# Mutating a minibinder against peptide deformylase

The target is bacterial peptide deformylase.

Target sequence: MSIVKYGEAVLRNKTKPVVDFDDRLRKTIEQMKAKMFEANGVGLAATQVGLDLALFVAKLGEEVYAFVNPVIVPLSMEKNKDEEGCLSVPGVWVEVERFERIRLRAQYPDGKEVDLELEGYHARIVQHEVDHLNGVLIIDRIPPKKRREISEQLDEIARNN

Starting minibinder: SYVEMLEADVRDLMQVLKNVARDLPEIKDAFMADPDYKEIMRLKKEFERTKSEKVLKRMRRLLRRLARKHGFMEYVPRM

Folding the sequences together gives this model.
Amino acid sequence: MSIVKYGEAVLRNKTKPVVDFDDRLRKTIEQMKAKMFEANGVGLAATQVGLDLALFVAKLGEEVYAFVNPVIVPLSMEKNKDEEGCLSVPGVWVEVERFERIRLRAQYPDGKEVDLELEGYHARIVQHEVDHLNGVLIIDRIPPKKRREISEQLDEIARNN
Amino acid sequence: SYVEMLEADVRDLMQVLKNVARDLPEIKDAFMADPDYKEIMRLKKEFERTKSEKVLKRMRRLLRRLARKHGFMEYVPRM
């Protein structure tokens, strides 16, 4: 299992729902958790490992969670700005605006329902990962001027991939 | 709880400082002289006394700012 880098088509997929909550799914999730930790991440979406599945893992506090078929909605219009990096866009750190508070609905790997209110940093992580499942990268959420400033760096990532 | 989750996030970033200090002694000297580092250490003591969520949020913000200022963002976990 390897992390897919900017330039690869799978990073632009809109993912398919997971329908089978079986041992194969749970094995895939454990491999993703291990890869996230190895790569020094706090989040990893299935498309980042080449899988067209609506699935991500995230470290929220001490625990690493897996969320299947996630849907998020903002709980208010309040937003914040903070710097984000992405395992699929190495060396790039950009300021991204996110909702301060969200509701996350999903399933756990065993199929049990998830309904969480998240805020701040944890809300940011989850919005970042759900973006991946919709084929959205952090470089899509910055002003055109900033996008142009990093275009050579992005070209280098794509060439070396 | 949410406070326990924030505490773990801050602990991970404090570990980043230890790793940088081990790997990059010149960077260690620079960040330890930064007022942000001194404020982080003060807030760490304040958190032990108060267990304040606000203190943890400020610590997290300052730790990330310290990493940006001193060029060690690559040690910070990515999303």

Every structure and every change in binding described here comes from computation, not from measurement.

## Y75L and V76Q

With Y75L and V76Q, the design underperforms the starting binder by a wide margin in silico. Both mutations sit in the binder's C-terminal loop. Position 75 keeps its backbone hydrogen bond to the target's N40, but where V76 rests against the target's W93, glutamine only grazes W93 and N40. Losing that hydrophobic contact may be costly, though Y75L could share the blame. The starting binder remains the template, the design that new mutations are built on and compared with.

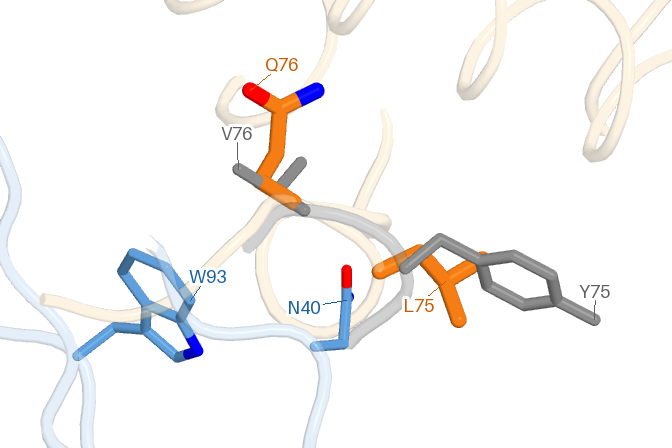
V76Q and Y75L beside the target's N40 and W93, with old side chains in gray, new ones in orange and target residues in blue. Each close-up shows one of several predicted models, with close polar atoms joined by dashes; the text follows the consensus of the predictions, so the two can differ.

## R78L

R78L, in the same loop, is expected to reduce affinity. R78 forms backbone hydrogen bonds with the target's N40 and V42 and lies against G85, C86, L87 and W93. Leucine keeps the bonds but no longer reaches C86, and the binder's P77 loses touch with the target's G41. A short, branched side chain may fit this spot less well.

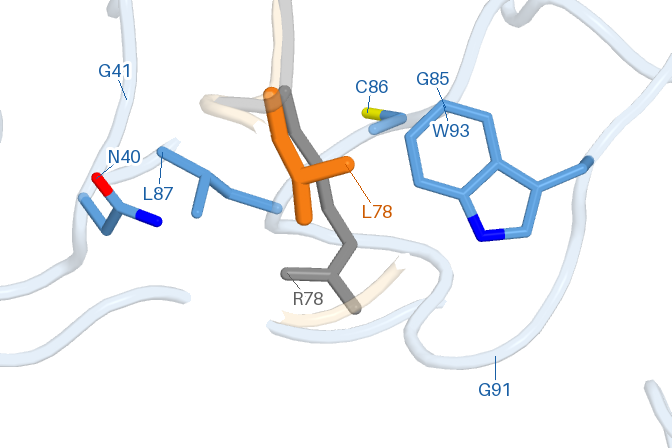
R78L with the target's N40, G41, G85, C86, L87 and W93.

## R68K

The R68K design outperforms the template in silico and takes its place. On the binder's fourth helix, lysine keeps the positive charge and, like arginine, both touches the target's E83 and forms a salt bridge with it. Elsewhere, the target's E119 gains a hydrogen bond from the binder's Y2 and a salt bridge from its K57. Those may help, but both also appear with Y75L and V76Q, so they are an incomplete explanation.

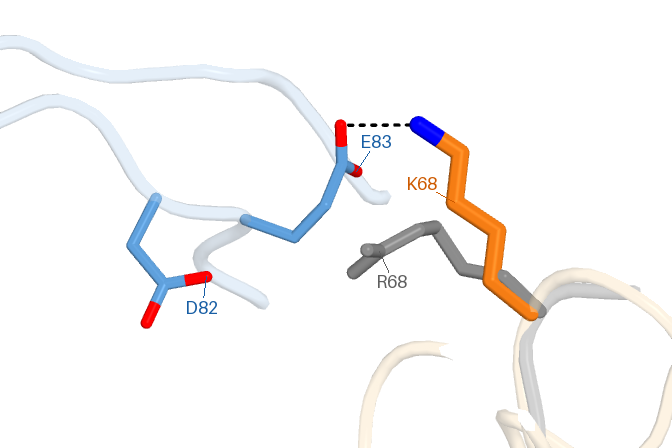
R68K near the target's D82 and E83.

## D9H and M73H

Together, D9H and M73H are expected to reduce affinity sharply. D9, on the binder's first helix, hydrogen bonds to the target's H122 and G61 backbone and sits against Y121 and H122. Histidine retains only the Y121 contact, and the binder's nearby M5 comes away from the target's L60 and G61. In the loop, H73 still meets the target's W93 and adds a hydrogen bond to E83. The disruption around D9 is a plausible cause, but the pair can't be separated.

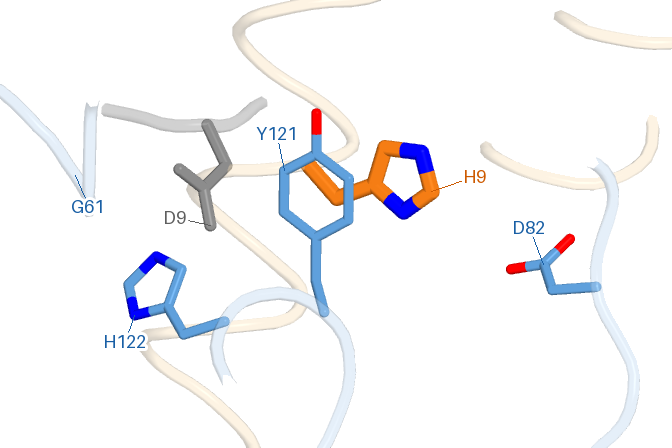
D9H among the target's G61, D82, Y121 and H122.

## R60K and R78Y

Combining R60K and R78Y leaves predicted affinity about where it was. On the fourth helix, lysine leans on the target's Y121 as arginine does. Y78 preserves the contacts of R78, including the target's C86, and adds a hydrogen bond to the G91 backbone, while the binder's Y2 and K57 lose their polar links to the target's E119. An aromatic ring seems tolerable at 78, at least in this pairing, but the template stays as it is.

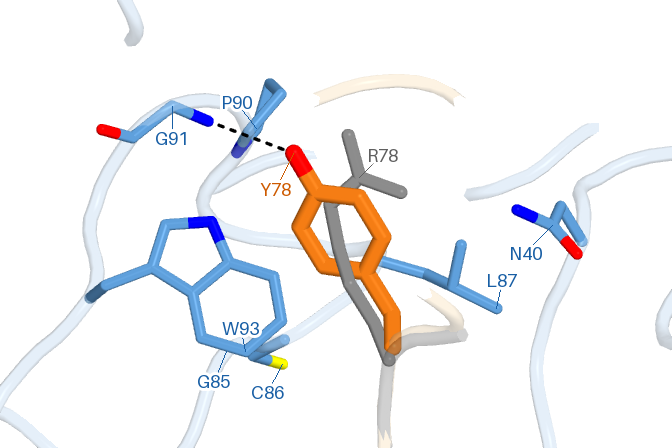
R78Y with the target's N40, G85, C86, L87, G91 and W93.

## R78K

R78K performs on a par with the template in silico and is not kept. Lysine reproduces the backbone bonds to the target's N40 and V42 and the packing against G85, C86, L87 and W93. The position apparently has no special need for arginine's guanidinium group.

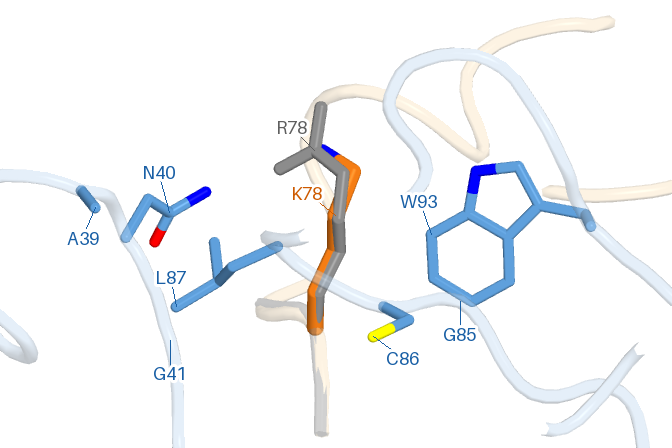
R78K alongside the target's N40, G85, C86, L87 and W93.

## M73P

A large drop in affinity is expected from M73P. Methionine and proline both touch the target's W93, so the contacts don't explain it. Proline restricts the backbone and lacks an amide hydrogen, which might strain the loop that carries the binder's last residues onto the target.

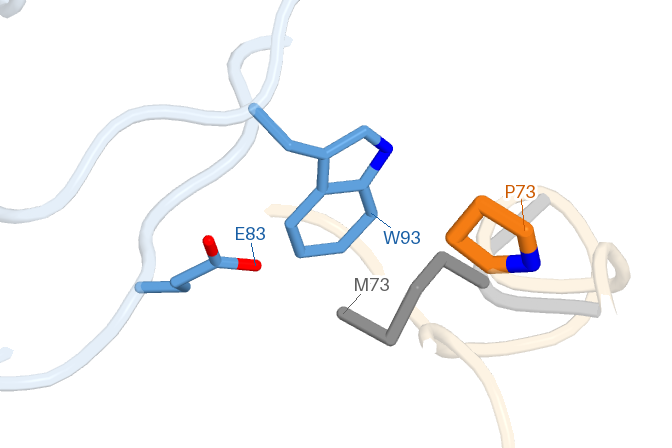
M73P near the target's E83 and W93.

## K57R and R78H

The design carrying K57R and R78H underperforms in silico. On the fourth helix, position 57 switches its salt bridge from the target's E119 to E100, and the binder's Y2 also loses its hydrogen bond to E119. H78 keeps arginine's contacts, but the binder's P77 slips off the target's G41, as it does with R78L. Either disturbance could be responsible.

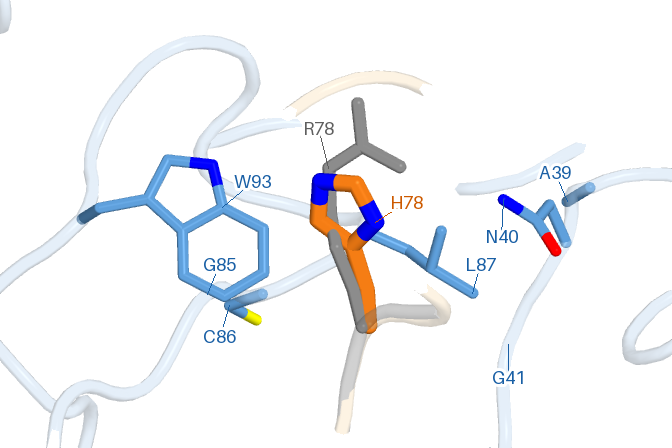
R78H with the target's N40, G41, G85, C86, L87 and W93.

## Y2L and E74D

Y2L and E74D are expected to enhance affinity, and both join R68K in the template. At the start of the first helix, leucine still rests on the target's E119 but cannot make tyrosine's hydrogen bond, which therefore looks dispensable. In the loop, E74 brushes the target's N40, G91 and W93, and the shorter aspartate brushes just N40 and W93. No new contact accounts for the gain, and neither mutation can be credited alone.

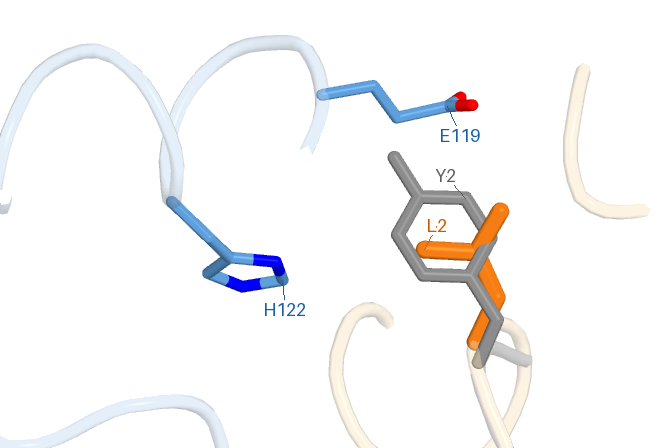
Y2L near the target's E119 and H122.

## R78K and M79L

Pairing R78K with M79L makes little difference in silico, so the template is unchanged. K78 again mirrors arginine. M79, the binder's last residue, nestles among the target's E84, Y121, R124, I125 and H128 and forms a backbone hydrogen bond with G85. Leucine, similarly hydrophobic and close in size, keeps all of this and adds a backbone bond to G43 with no apparent benefit.

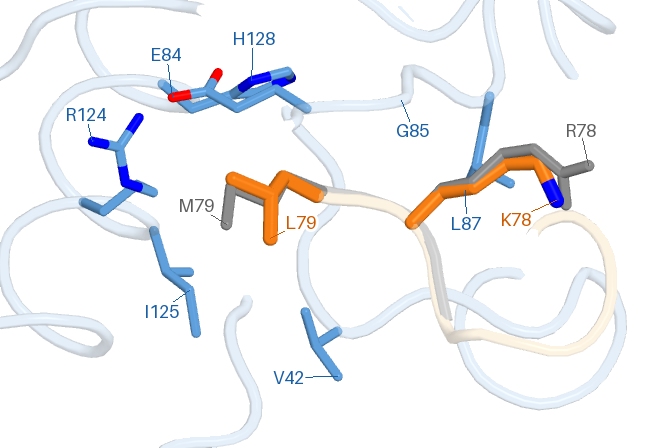
M79L and R78K with the target's V42, E84, G85, L87, R124, I125 and H128.

## M5Y and R64E

M5Y with R64E falls far short of the template in silico. On the first helix, M5 touches the target's L60, G61 and H122, and tyrosine gives up L60. On the fourth, R64 forms a salt bridge with the target's D82 and a hydrogen bond to the E83 backbone. Glutamate loses both and sets a negative charge beside D82, while the binder's K57 and R60 lose their salt bridges too. Repulsion is a likely contributor, though the bulkier Y5 may also matter.

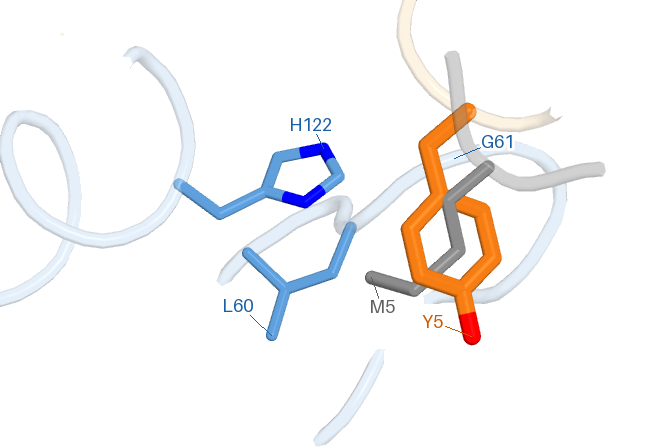
M5Y against the target's L60, G61 and H122.

## K57Q

On its own, K57Q is expected to reduce affinity. Neutral glutamine cannot replace lysine's salt bridge to the target's E119, and here it finds no other lasting contact. The binder's position 57 seems to contribute when it has a partner on this part of the target.

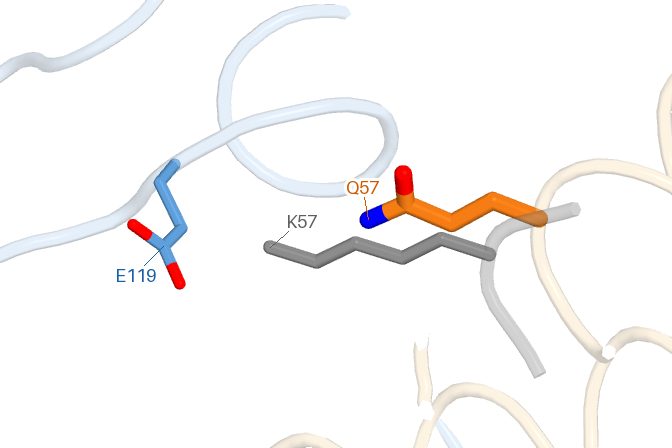
K57Q near the target's E119.

## M79L

M79L alone roughly matches the template in silico and is not carried forward. Leucine occupies the same pocket, lined by the target's E84, Y121, R124, I125 and H128, and holds the backbone bond to G85. This suggests that hydrophobic bulk counts for more here than methionine's sulfur.

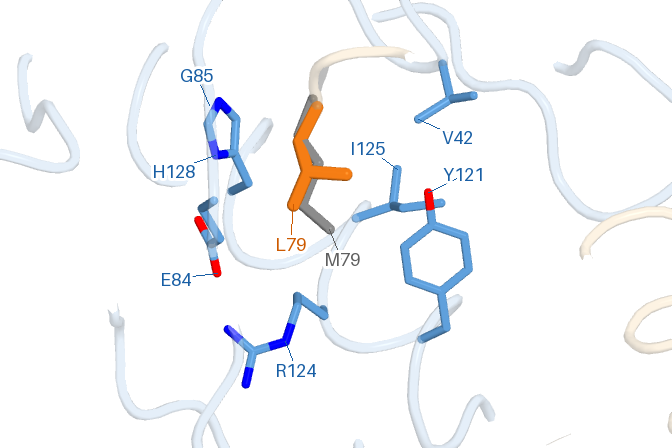
M79L among the target's E84, G85, Y121, R124, I125 and H128.

## R60L and R78K

With R60L and R78K, the design outperforms the template in silico and replaces it. The binder's position 60 gives up a salt bridge to the target's D82 but stays against Y121, whose aromatic ring suits a nonpolar neighbor. The binder's R64 now touches Y121 as well, and its D9 trades some packing on the target's H122 for a hydrogen bond to the G61 backbone. K78 keeps arginine's contacts. Since R78K was neutral earlier, R60L is the likelier source of the gain, although it is not tested alone.

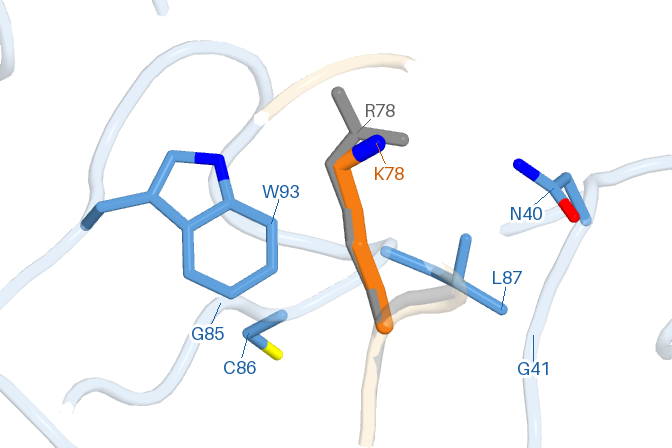
R78K beside the target's N40, G41, G85, C86, L87 and W93.

## L2A and A8Y

Lower affinity is expected when L2A and A8Y are made together on the first helix. Alanine is too short to keep leucine's contact with the target's E119. Y8 sits against the target's G61 and E62, as A8 does, and adds a hydrogen bond to E62, but the binder's R11 loses its salt bridge to that same glutamate. The new bond may not make up for these losses.

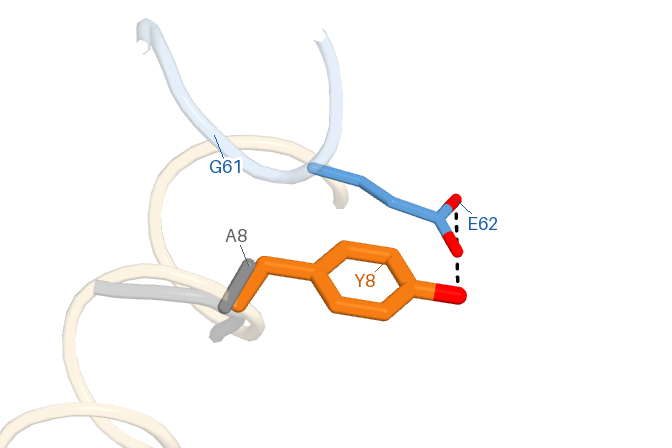
A8Y next to the target's G61 and E62.

## M73P

Made on the current template, M73P again underperforms badly in silico. Position 73 still touches the target's W93, and the binder's D74 even gains a backbone hydrogen bond to the target's N40. The same result in two backgrounds supports the idea that proline's backbone constraints suit this loop poorly.

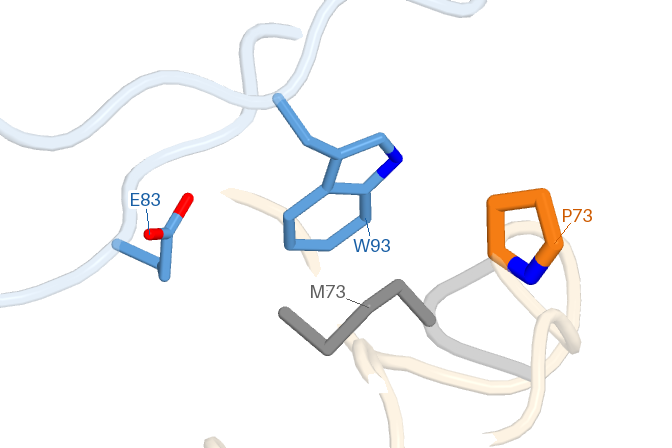
M73P with the target's E83 and W93.

## V76E and M79Q

V76E and M79Q are expected to reduce affinity severely. In the template, V76 lies on the target's W93 and M79 fills the pocket around Y121 and I125. The mutant cannot be placed on the target with confidence, so its contacts are unknown. Making both hydrophobic residues polar plausibly unseats the loop, though their separate effects are unclear.

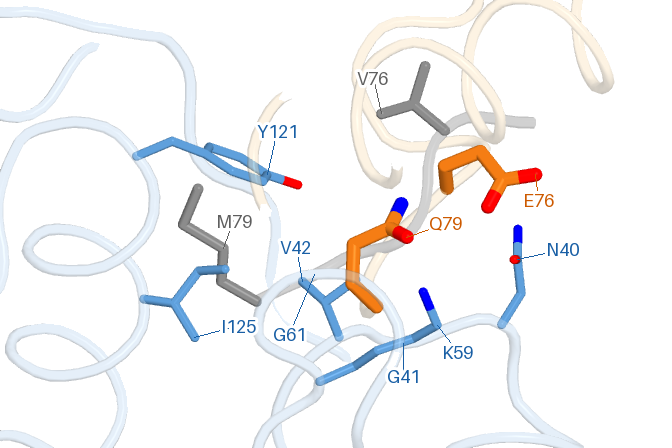
M79Q and V76E, laid onto the template's pose, with target residues including N40, V42, Y121 and I125.

## K57Q and R64H

The combination of K57Q and R64H comes out about level with the template in silico and is not adopted. Q57 loses the salt bridge to the target's E119, but this time it touches G120 and hydrogen bonds to the Y121 backbone. H64 keeps only the Y121 contact, dropping arginine's bonds to the target's D82 and E83. Glutamine's new partners may compensate, and neither salt bridge appears indispensable in this setting.

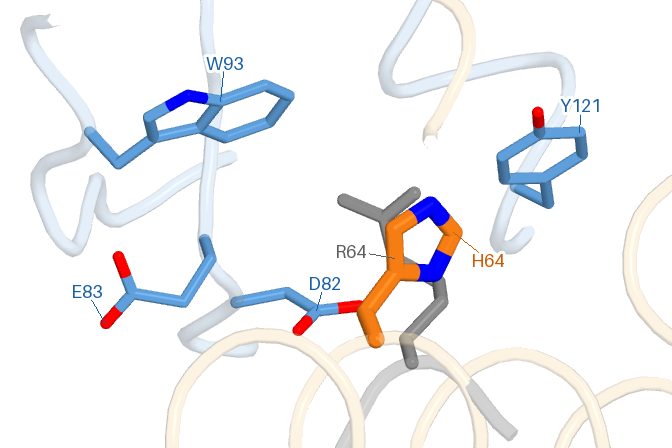
R64H among the target's D82, E83, W93 and Y121.

## What the predictions favor for this target

The best design carries Y2L, R60L, R68K, E74D and R78K, and it far outperforms the starting binder in silico, with a confidently modelled interface.

Final sequence: SLVEMLEADVRDLMQVLKNVARDLPEIKDAFMADPDYKEIMRLKKEFERTKSEKVLKRMLRLLRRLAKKHGFMDYVPKM

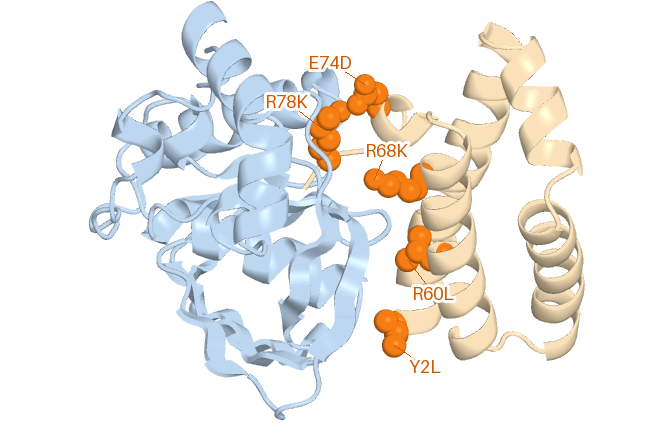
The final complex, with the target in pale blue, the binder in pale orange and side chains that differ from the start as orange spheres.

The predictions favor a well-seated C-terminal loop. Its backbone bonds to the target's N40, V42 and G85, while the binder's M73 and V76 rest on the target's W93. Position 79 takes methionine or leucine equally well in the pocket around the target's Y121, I125 and H128. At 78, lysine and arginine both work, and tyrosine seems tolerated.

On the first helix, the favored design has leucine at 2, methionine at 5, a small residue at 8 and aspartate at 9 facing the target's H122, though the evidence comes from paired mutations. On the fourth helix, it has leucine at 60 against the target's Y121, with K57, R64 and K68 facing the target's acidic E119, D82 and E83. Lysine is preferred to arginine at 68, while K57 and R64 can be replaced together by glutamine and histidine at little predicted cost.

The clearest things to avoid are proline at 73, leucine at 78 and K57Q on its own. Paired mutations also argue against polar residues at 76 and 79, histidine at 9 or 73, and a negative charge at 64 beside the target's D82.